# Mutating an antibody Fv against AF_2093

The target is AF_2093, an uncharacterized protein from Archaeoglobus fulgidus.

Target sequence: MDVEIVEELSKMLAGRKAVTEEEIRRKAIRCALKIMGARLVGIDAELIEDVTCSLIDCPITLKSLHFSEKVKIGDVLFYHPHVIKPEKEDFEQAYFEYKQSKKFLDAFDIMREVTDRFFEGYEAEGRYMRKYTKDGRNYYAFFSTIDDTFEDVDIHLRMVDEVDGDYVVIVPTENELNPFLKFFKQYSEDAKRAGLKIWVVNPDEKTIDPFIGYPKDFRLLKGFKN

Starting Fv: VH: EVQLVESGGGLVKPGGSLRLSCAASGFTFRYYWMSWVRQAPGKGLEWVGRIKTKTDGGTTDYAAPVKGRFTISRDDSKNTLYLQMNSLKTEDTAVYYCTRSHSYSKGWPLDYWGQGTLVTVSS VL: DIVMTQSPDSLAVSLGERATINCKSSQSVLYSSDERNYLAWYQQKPGQPPKLLMYWASLLSKGVPDRFSGSGSGAEFTLTISSLQAEDVAIYYCQQYYSTYTFGGGTKVEIK

Folding the sequences together gives this model.
Amino acid sequence: MDVEIVEELSKMLAGRKAVTEEEIRRKAIRCALKIMGARLVGIDAELIEDVTCSLIDCPITLKSLHFSEKVKIGDVLFYHPHVIKPEKEDFEQAYFEYKQSKKFLDAFDIMREVTDRFFEGYEAEGRYMRKYTKDGRNYYAFFSTIDDTFEDVDIHLRMVDEVDGDYVVIVPTENELNPFLKFFKQYSEDAKRAGLKIWVVNPDEKTIDPFIGYPKDFRLLKGFKN
Amino acid sequence: EVQLVESGGGLVKPGGSLRLSCAASGFTFRYYWMSWVRQAPGKGLEWVGRIKTKTDGGTTDYAAPVKGRFTISRDDSKNTLYLQMNSLKTEDTAVYYCTRSHSYSKGWPLDYWGQGTLVTVSS
Amino acid sequence: DIVMTQSPDSLAVSLGERATINCKSSQSVLYSSDERNYLAWYQQKPGQPPKLLMYWASLLSKGVPDRFSGSGSGAEFTLTISSLQAEDVAIYYCQQYYSTYTFGGGTKVEIK
Repeated sequence: MDVEIVEELSKMLAGRKAVTEEEIRRKAIRCALKIMGARLVGIDAELIEDVTCSLIDCPITLKSLHFSEKVKIGDVLFYHPHVIKPEKEDFEQAYFEYKQSKKFLDAFDIMREVTDRFFEGYEAEGRYMRKYTKDGRNYYAFFSTIDDTFEDVDIHLRMVDEVDGDYVVIVPTENELNPFLKFFKQYSEDAKRAGLKIWVVNPDEKTIDPFIGYPKDFRLLKGFKN
Repeated sequence: EVQLVESGGGLVKPGGSLRLSCAASGFTFRYYWMSWVRQAPGKGLEWVGRIKTKTDGGTTDYAAPVKGRFTISRDDSKNTLYLQMNSLKTEDTAVYYCTRSHSYSKGWPLDYWGQGTLVTVSS
Repeated sequence: DIVMTQSPDSLAVSLGERATINCKSSQSVLYSSDERNYLAWYQQKPGQPPKLLMYWASLLSKGVPDRFSGSGSGAEFTLTISSLQAEDVAIYYCQQYYSTYTFGGGTKVEIK
């Protein structure tokens, strides 16, 4: 389980000469979704910590990348492989990923809080894939960003069929609309046809709004603030 | 390859206005902070101002001599940086360069420069 | 503003000889958090835009020959060309990027 996720994460990071722990953690969650699907509900933060650690400190497979060396630039700590000297451009790429990763990680607890409030009265289970249950009805919420959801769309389309219930991806707001418009233009029809839902949380206002798809239970519609 | 191409330079009278453009290609423009740097004939380099990415709030910073007179903007859909220059003075006569830096919060060097466009402010 | 002062204003050096350019900032450009000097050097040949030569005081930009080197820390910096070549004739600018940007006045390097 951990080995499969670590190997998949190593493939995702192949060719990278510099990364941050934040990027590794964000991408570990995505790899865990790919490998585990709905079983991710039973996985806590310890698995993601173990996977992250295995790329930095304690490799658990011969196929794992190992980012053993540290370098600090400004206020950000970067990691790189032992025999590789990253260049300015490698840190530029890593910092771009760091900003996306930090935005997601900083927003995560707030997104969960807002989603829990939306599903008030449901029993909630899980962390990165959170299952909400009431009266035999299940909603599976996966927390991500709109850019990552665009990259992972095929995984999310499969998840709609895999879960016993409804599947929704929860993403934070962005400072610009372009990522949402890009997703809408390319995938909105496929997402609607498959029943994939994408809802948007504003972490500052603590609001949630539909971007793609509404709940089938119309009683939940009042949970969206009009 | 990274390319930055300035345009819009020319002759203008003191008190006039002029708008410069910089067309960017060969990189993902919306990921970069953009700057204007000027060089008066026979003189050194002087930073004019900077605009951050929309992700970083889209804010601008200006050097004191141009604050209130110059406005930097960007259009990410057109990969274009703009400099609106108002209330021009003869001391604004310079070659104006478009240049970029990575959006690193602490600070990052200006790694690519355009060829420049000449602005002459003269009676 | 951090004022950048370069010396000399111009420098004539024989081919193959060492050229040395000094740069002084009005306050330290060393950031305590990462222990890096936020100082860059630019090369500007006649009729051309500036080109990034060096950053963090001593790291060469991609494609820059190893005859260029940088040293110094805090508020005093040096650019050295160990063996001057004909193509090194240019004006050299130091620049702080610790707090926005300011440039030194430039040093013109010529063949003697």

Antibody residues carry the prefix HC (heavy chain) or LC (light chain), and residues without a prefix belong to the target. Numbering runs sequentially along each chain. Every structure and change in binding described here is a prediction, not a measurement.

The site combines a strand and loop, from V71 to F78, with a helix face running from K88 to K99. Nonpolar surface comes from I73, F78, F91, Y95 and F96, amid charged residues such as K72, D75, K85, E87, E89 and E92. Another loop contributes N175 and E176. In the starting design, which is the first running best, CDR-H3 spans strand and helix while CDR-L1 meets K72 through D75.

## Candidate 1: LC W56S

With LC W56S in CDR-L2, computed binding goes down sharply. The tryptophan rests against I73, and serine is probably too small and polar to cover that hydrophobic side chain. The mutant cannot be placed reliably on the target, so its contacts are unknown. The start remains the running best.

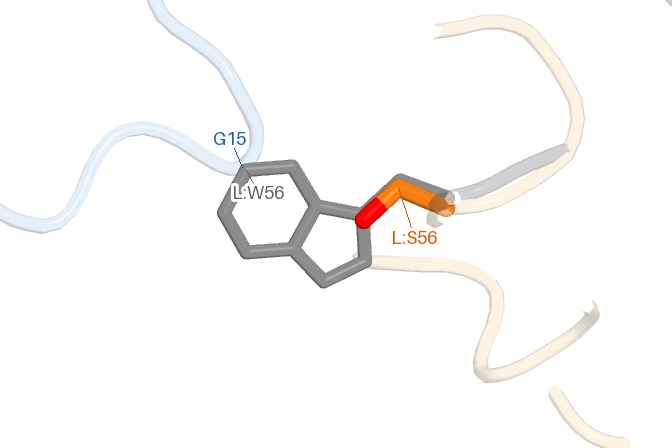
LC W56S near target G15, with the old binder overlaid on the new pose (old side chain gray, new one orange, target residues blue). These views use one predicted model apiece and draw its polar contacts as dashes; only those that persist from model to model count as bonds in the text.

## Candidate 2: HC S103Q and HC Y104A

Pairing HC S103Q with HC Y104A in CDR-H3 has a strongly negative predicted effect. The serine hydrogen-bonds to K99, while the tyrosine lies against I73, V76, F78 and Y95 and bonds to the I73 backbone. Losing that ring is a plausible cause, but the mutations come together and yield no trustworthy pose. Neither is kept.

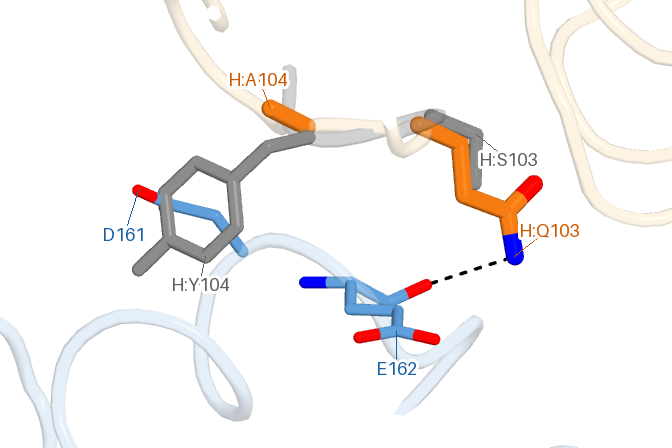
HC S103Q and HC Y104A near target D161 and E162, with the old binder overlaid on the new pose.

## Candidate 3: HC P109S

HC P109S, also in CDR-H3, sends computed binding far down. The proline only grazes K88, and the mutant's placement is uncertain, so contacts do not explain the loss. Because proline restricts the backbone, it may hold the loop in shape. It stays.

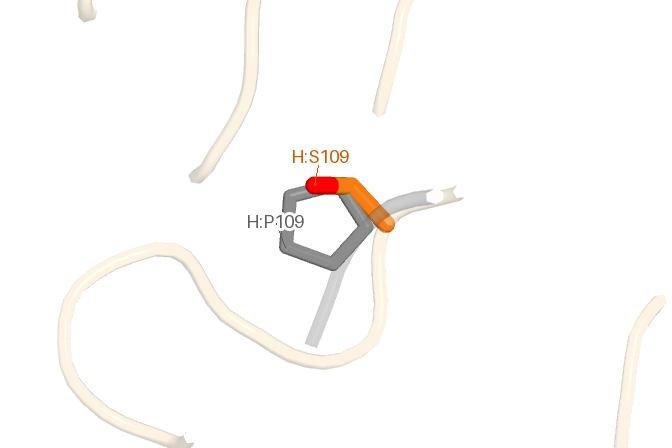
HC P109S, with the old binder overlaid on the new pose.

## Candidate 4: HC H102Y and HC S103N

Together, HC H102Y and HC S103N leave computed binding about level. The tyrosine reproduces the histidine's contacts, touching E92 and Y95 and hydrogen-bonding to the E92 backbone. The asparagine gives up the serine's bonds to K99, and HC T55 loses its bond to N175. Both mutations could be neutral, or they could cancel. The running best is unchanged.

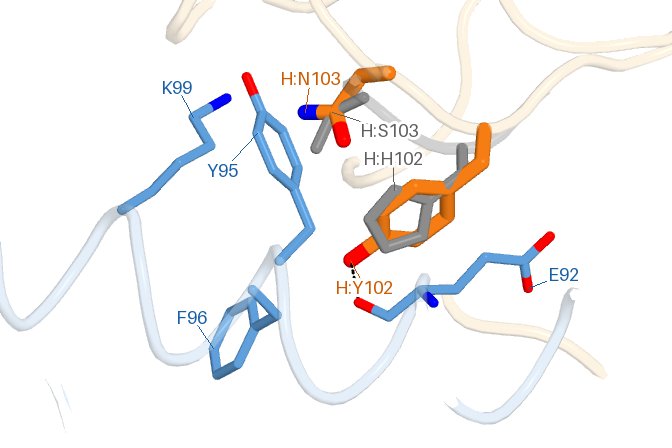
HC H102Y and HC S103N with target E92, Y95, F96 and K99.

## Candidate 5: HC H102K and LC Y55W

The predicted effect of HC H102K with LC Y55W is strongly negative. A flexible cation replaces the ring lying against E92 and Y95, while a bulkier ring replaces the framework tyrosine beside K88. Either could disturb the fit, but no dependable pose emerges to show how. Both are dropped.

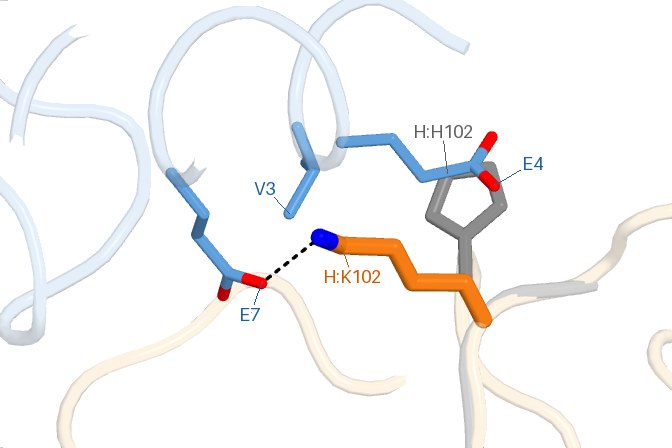
HC H102K near target V3, E4 and E7, with the old binder overlaid on the new pose.

## Candidate 6: HC S103D and HC Y104F

With HC S103D and HC Y104F, computed binding goes up. The aspartate replaces hydrogen bonds to K99 with a salt bridge. The phenylalanine keeps a ring against I73, F78 and Y95, though it loses the V76 contact and the bond to the I73 backbone. Charge pairing with preserved aromatic packing probably explains the gain, but neither mutation can take the credit alone. This becomes the running best.

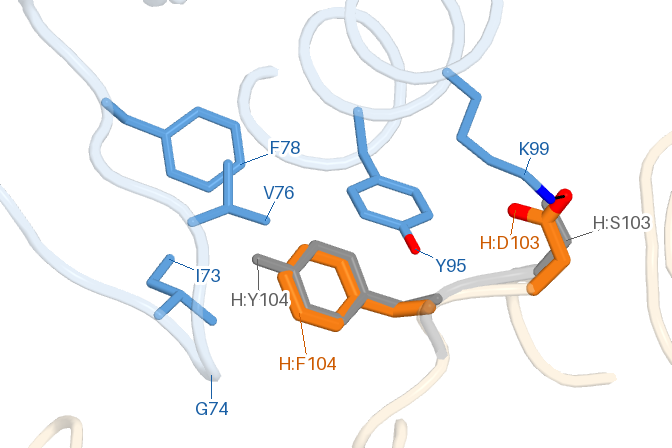
HC S103D and HC Y104F with target I73, G74, V76, F78, Y95 and K99.

## Candidate 7: HC S105Y and LC R36I

Adding HC S105Y and LC R36I has a roughly neutral predicted effect. HC position 105 trades a backbone hydrogen bond to Y95 for bonds and packing with D75. LC position 36 trades a bond to the K72 backbone for contact with I73. Elsewhere, HC D56 loses its salt bridge to K99. Gains and losses appear to balance, and the pair is not carried forward.

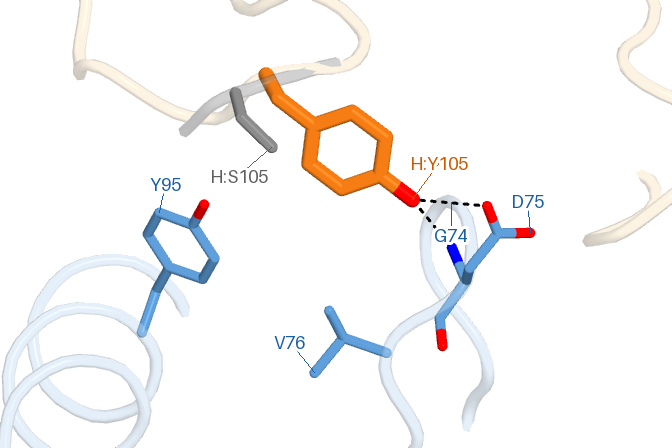
HC S105Y with target G74, D75, V76 and Y95.

## Candidate 8: LC S33N and LC S61E

LC S33N with LC S61E makes little difference to computed binding. The asparagine retains the serine's hydrogen bonds to K72, G74 and D75. At LC position 61, previously without a stable contact, glutamate forms a salt bridge with K88 but also approaches E89, whose like charge may offset the attraction. The running best stands.

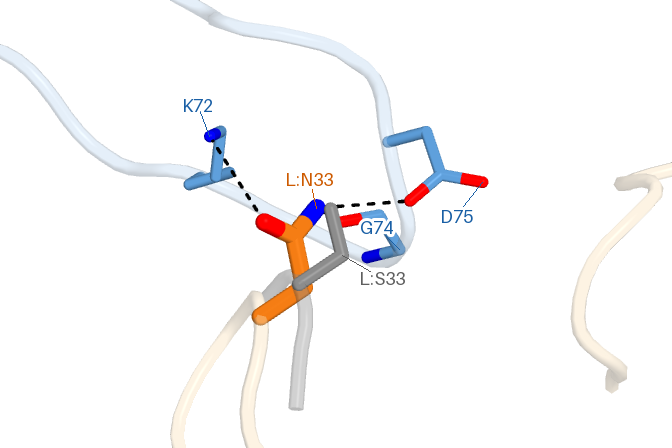
LC S33N with target K72, G74 and D75.

## Candidate 9: HC K54L and LC S61D

After HC K54L and LC S61D, computed binding holds about steady. The CDR-H2 lysine lies against E176, whereas leucine only brushes that loop. The aspartate sits near E89 without bridging to K88, perhaps because it is shorter than glutamate. LC K62 switches its salt bridge from E87 to E89. Neither mutation is retained.

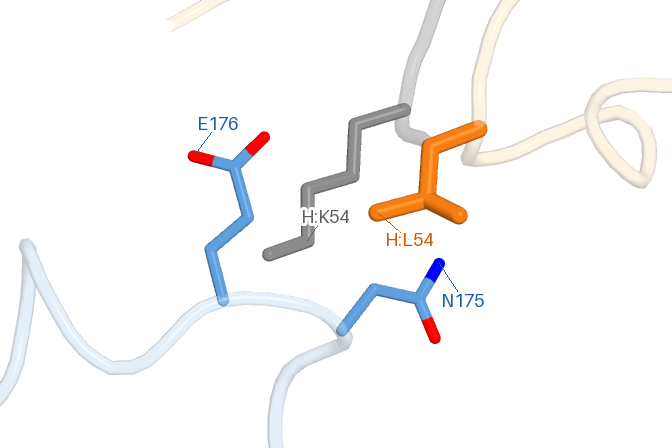
HC K54L with target N175 and E176.

## Candidate 10: LC L59E and LC S61E

For LC L59E combined with LC S61E, the predicted effect is positive. Two CDR-L2 positions that lacked stable contacts now form salt bridges: LC E59 with K85, and LC E61 with K88, though it still lies near E89. Since LC S61E was part of a neutral pair in candidate 8, the K85 bridge may be the difference, but LC L59E is not tested alone. Both join the running best.

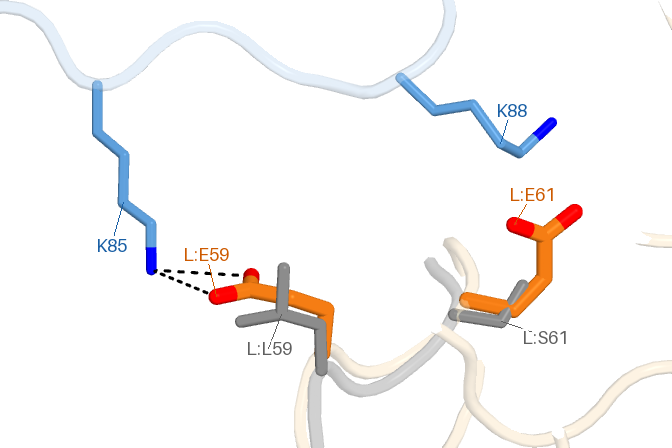
LC L59E and LC S61E with target K85 and K88.

## Candidate 11: HC H102Y

When HC H102Y is made by itself, computed binding goes up. In the running best, the histidine touches E92 and Y95 but no longer bonds to the E92 backbone. Tyrosine restores that bond while giving up Y95. Nearby, HC W108 gains contact with I73 and F91, and HC P109 with K88, suggesting a better-seated loop, although HC D56 loses its bridge to K99.

In candidate 4, HC S103N or the different background may have masked this benefit. The mutation is carried forward.

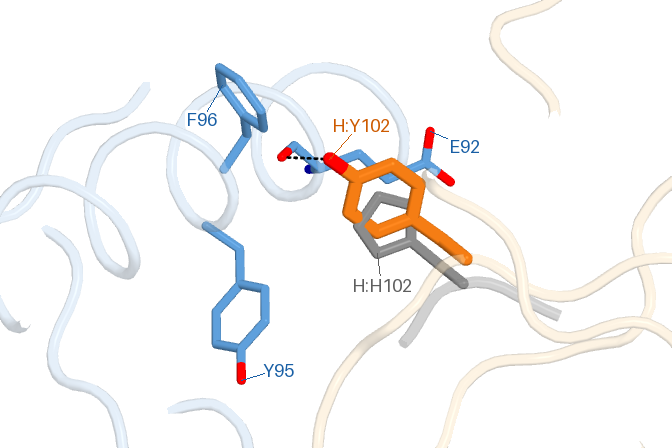
HC H102Y with target E92, Y95 and F96.

## Candidate 12: HC W108F

HC W108F has a negative predicted effect. Tryptophan reaches I73, K88, F91 and E92, and donates a hydrogen bond to E92. The smaller phenylalanine has no side-chain donor and keeps only K88, while HC Y102 also loses its bond to the E92 backbone. Aromatic character alone seems insufficient here, and the tryptophan stays.

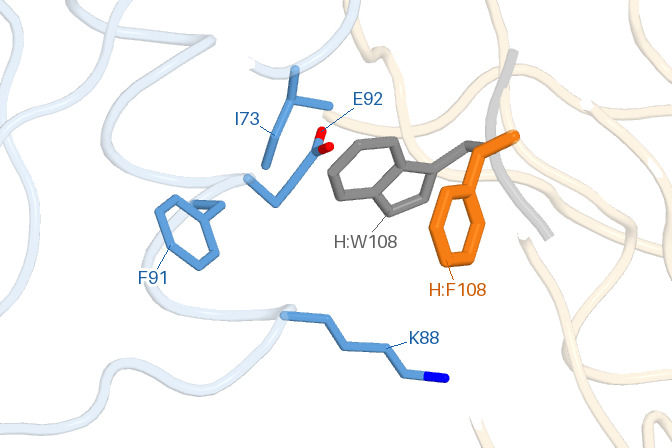
HC W108F with target I73, K88, F91 and E92.

## Candidate 13: HC R30T

With HC R30T in CDR-H1, computed binding is essentially unchanged. The arginine pairs with E176 in the starting model but has no lasting contact in the running best. Threonine makes none either, which fits a position that contributes little. The mutation is not adopted.

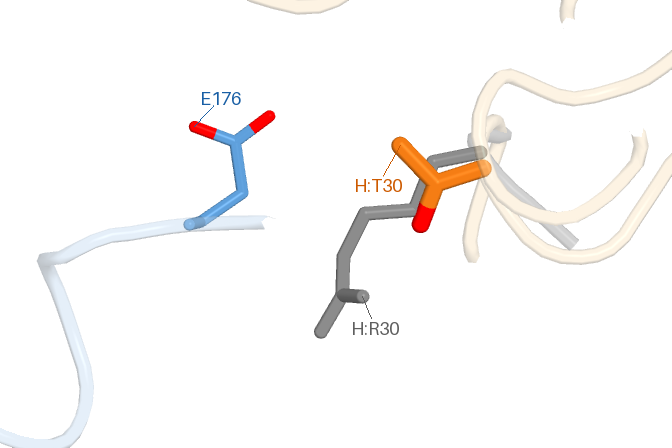
HC R30T with target E176.

## Candidate 14: HC W108R

HC W108R drives computed binding steeply down. Like phenylalanine, arginine loses the contacts with I73, F91 and E92. It also puts a positive charge beside K88, and the bridge from HC D103 to K99 disappears. Repulsion on top of lost packing may explain the larger drop. The running best is kept.

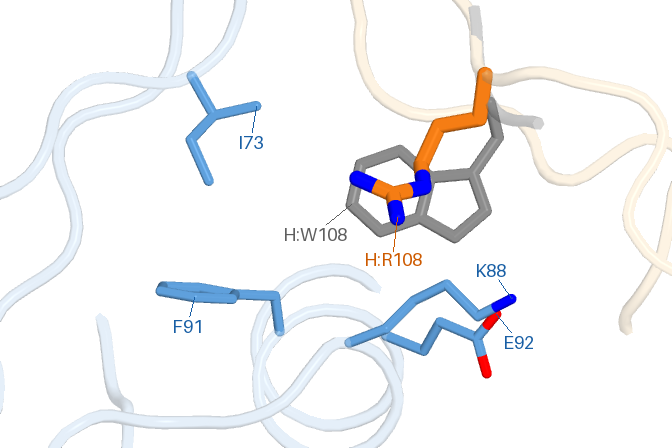
HC W108R with target I73, K88, F91 and E92.

## The final design

Candidate 11 is the overall best, with computed binding far above that of the start. It carries HC H102Y, HC S103D, HC Y104F, LC L59E and LC S61E.

Final Fv: VH: EVQLVESGGGLVKPGGSLRLSCAASGFTFRYYWMSWVRQAPGKGLEWVGRIKTKTDGGTTDYAAPVKGRFTISRDDSKNTLYLQMNSLKTEDTAVYYCTRSYDFSKGWPLDYWGQGTLVTVSS VL: DIVMTQSPDSLAVSLGERATINCKSSQSVLYSSDERNYLAWYQQKPGQPPKLLMYWASELEKGVPDRFSGSGSGAEFTLTISSLQAEDVAIYYCQQYYSTYTFGGGTKVEIK

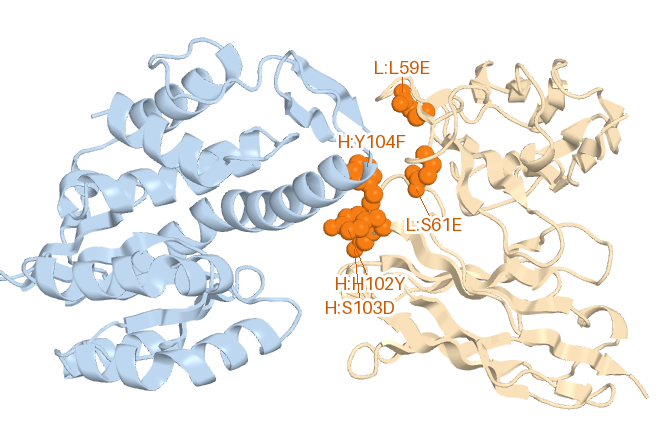
The final complex, with the target pale blue, the binder pale orange and the side chains that differ from the start as orange spheres.

## What this target wants from a binder

The predictions favor an aromatic CDR-H3: tryptophan at HC 108 spanning I73 and the helix, phenylalanine at HC 104 against I73, F78 and Y95, and tyrosine at HC 102 against E92. They also favor keeping LC W56 on I73 and proline at HC 109. CDR-L1 supplies hydrogen bonds to K72, G74 and D75.

Around this core, the models favor acidic side chains facing the target's lysines: HC D103 at K99, and LC E59 and LC E61 together at K85 and K88. HC positions 30 and 54, near E176, appear more tolerant.

The predictions argue against shrinking the core rings, replacing the proline with serine, or putting a positive charge at HC 108. Lysine at HC 102 and tryptophan at LC 55 are unfavorable at least as a pair.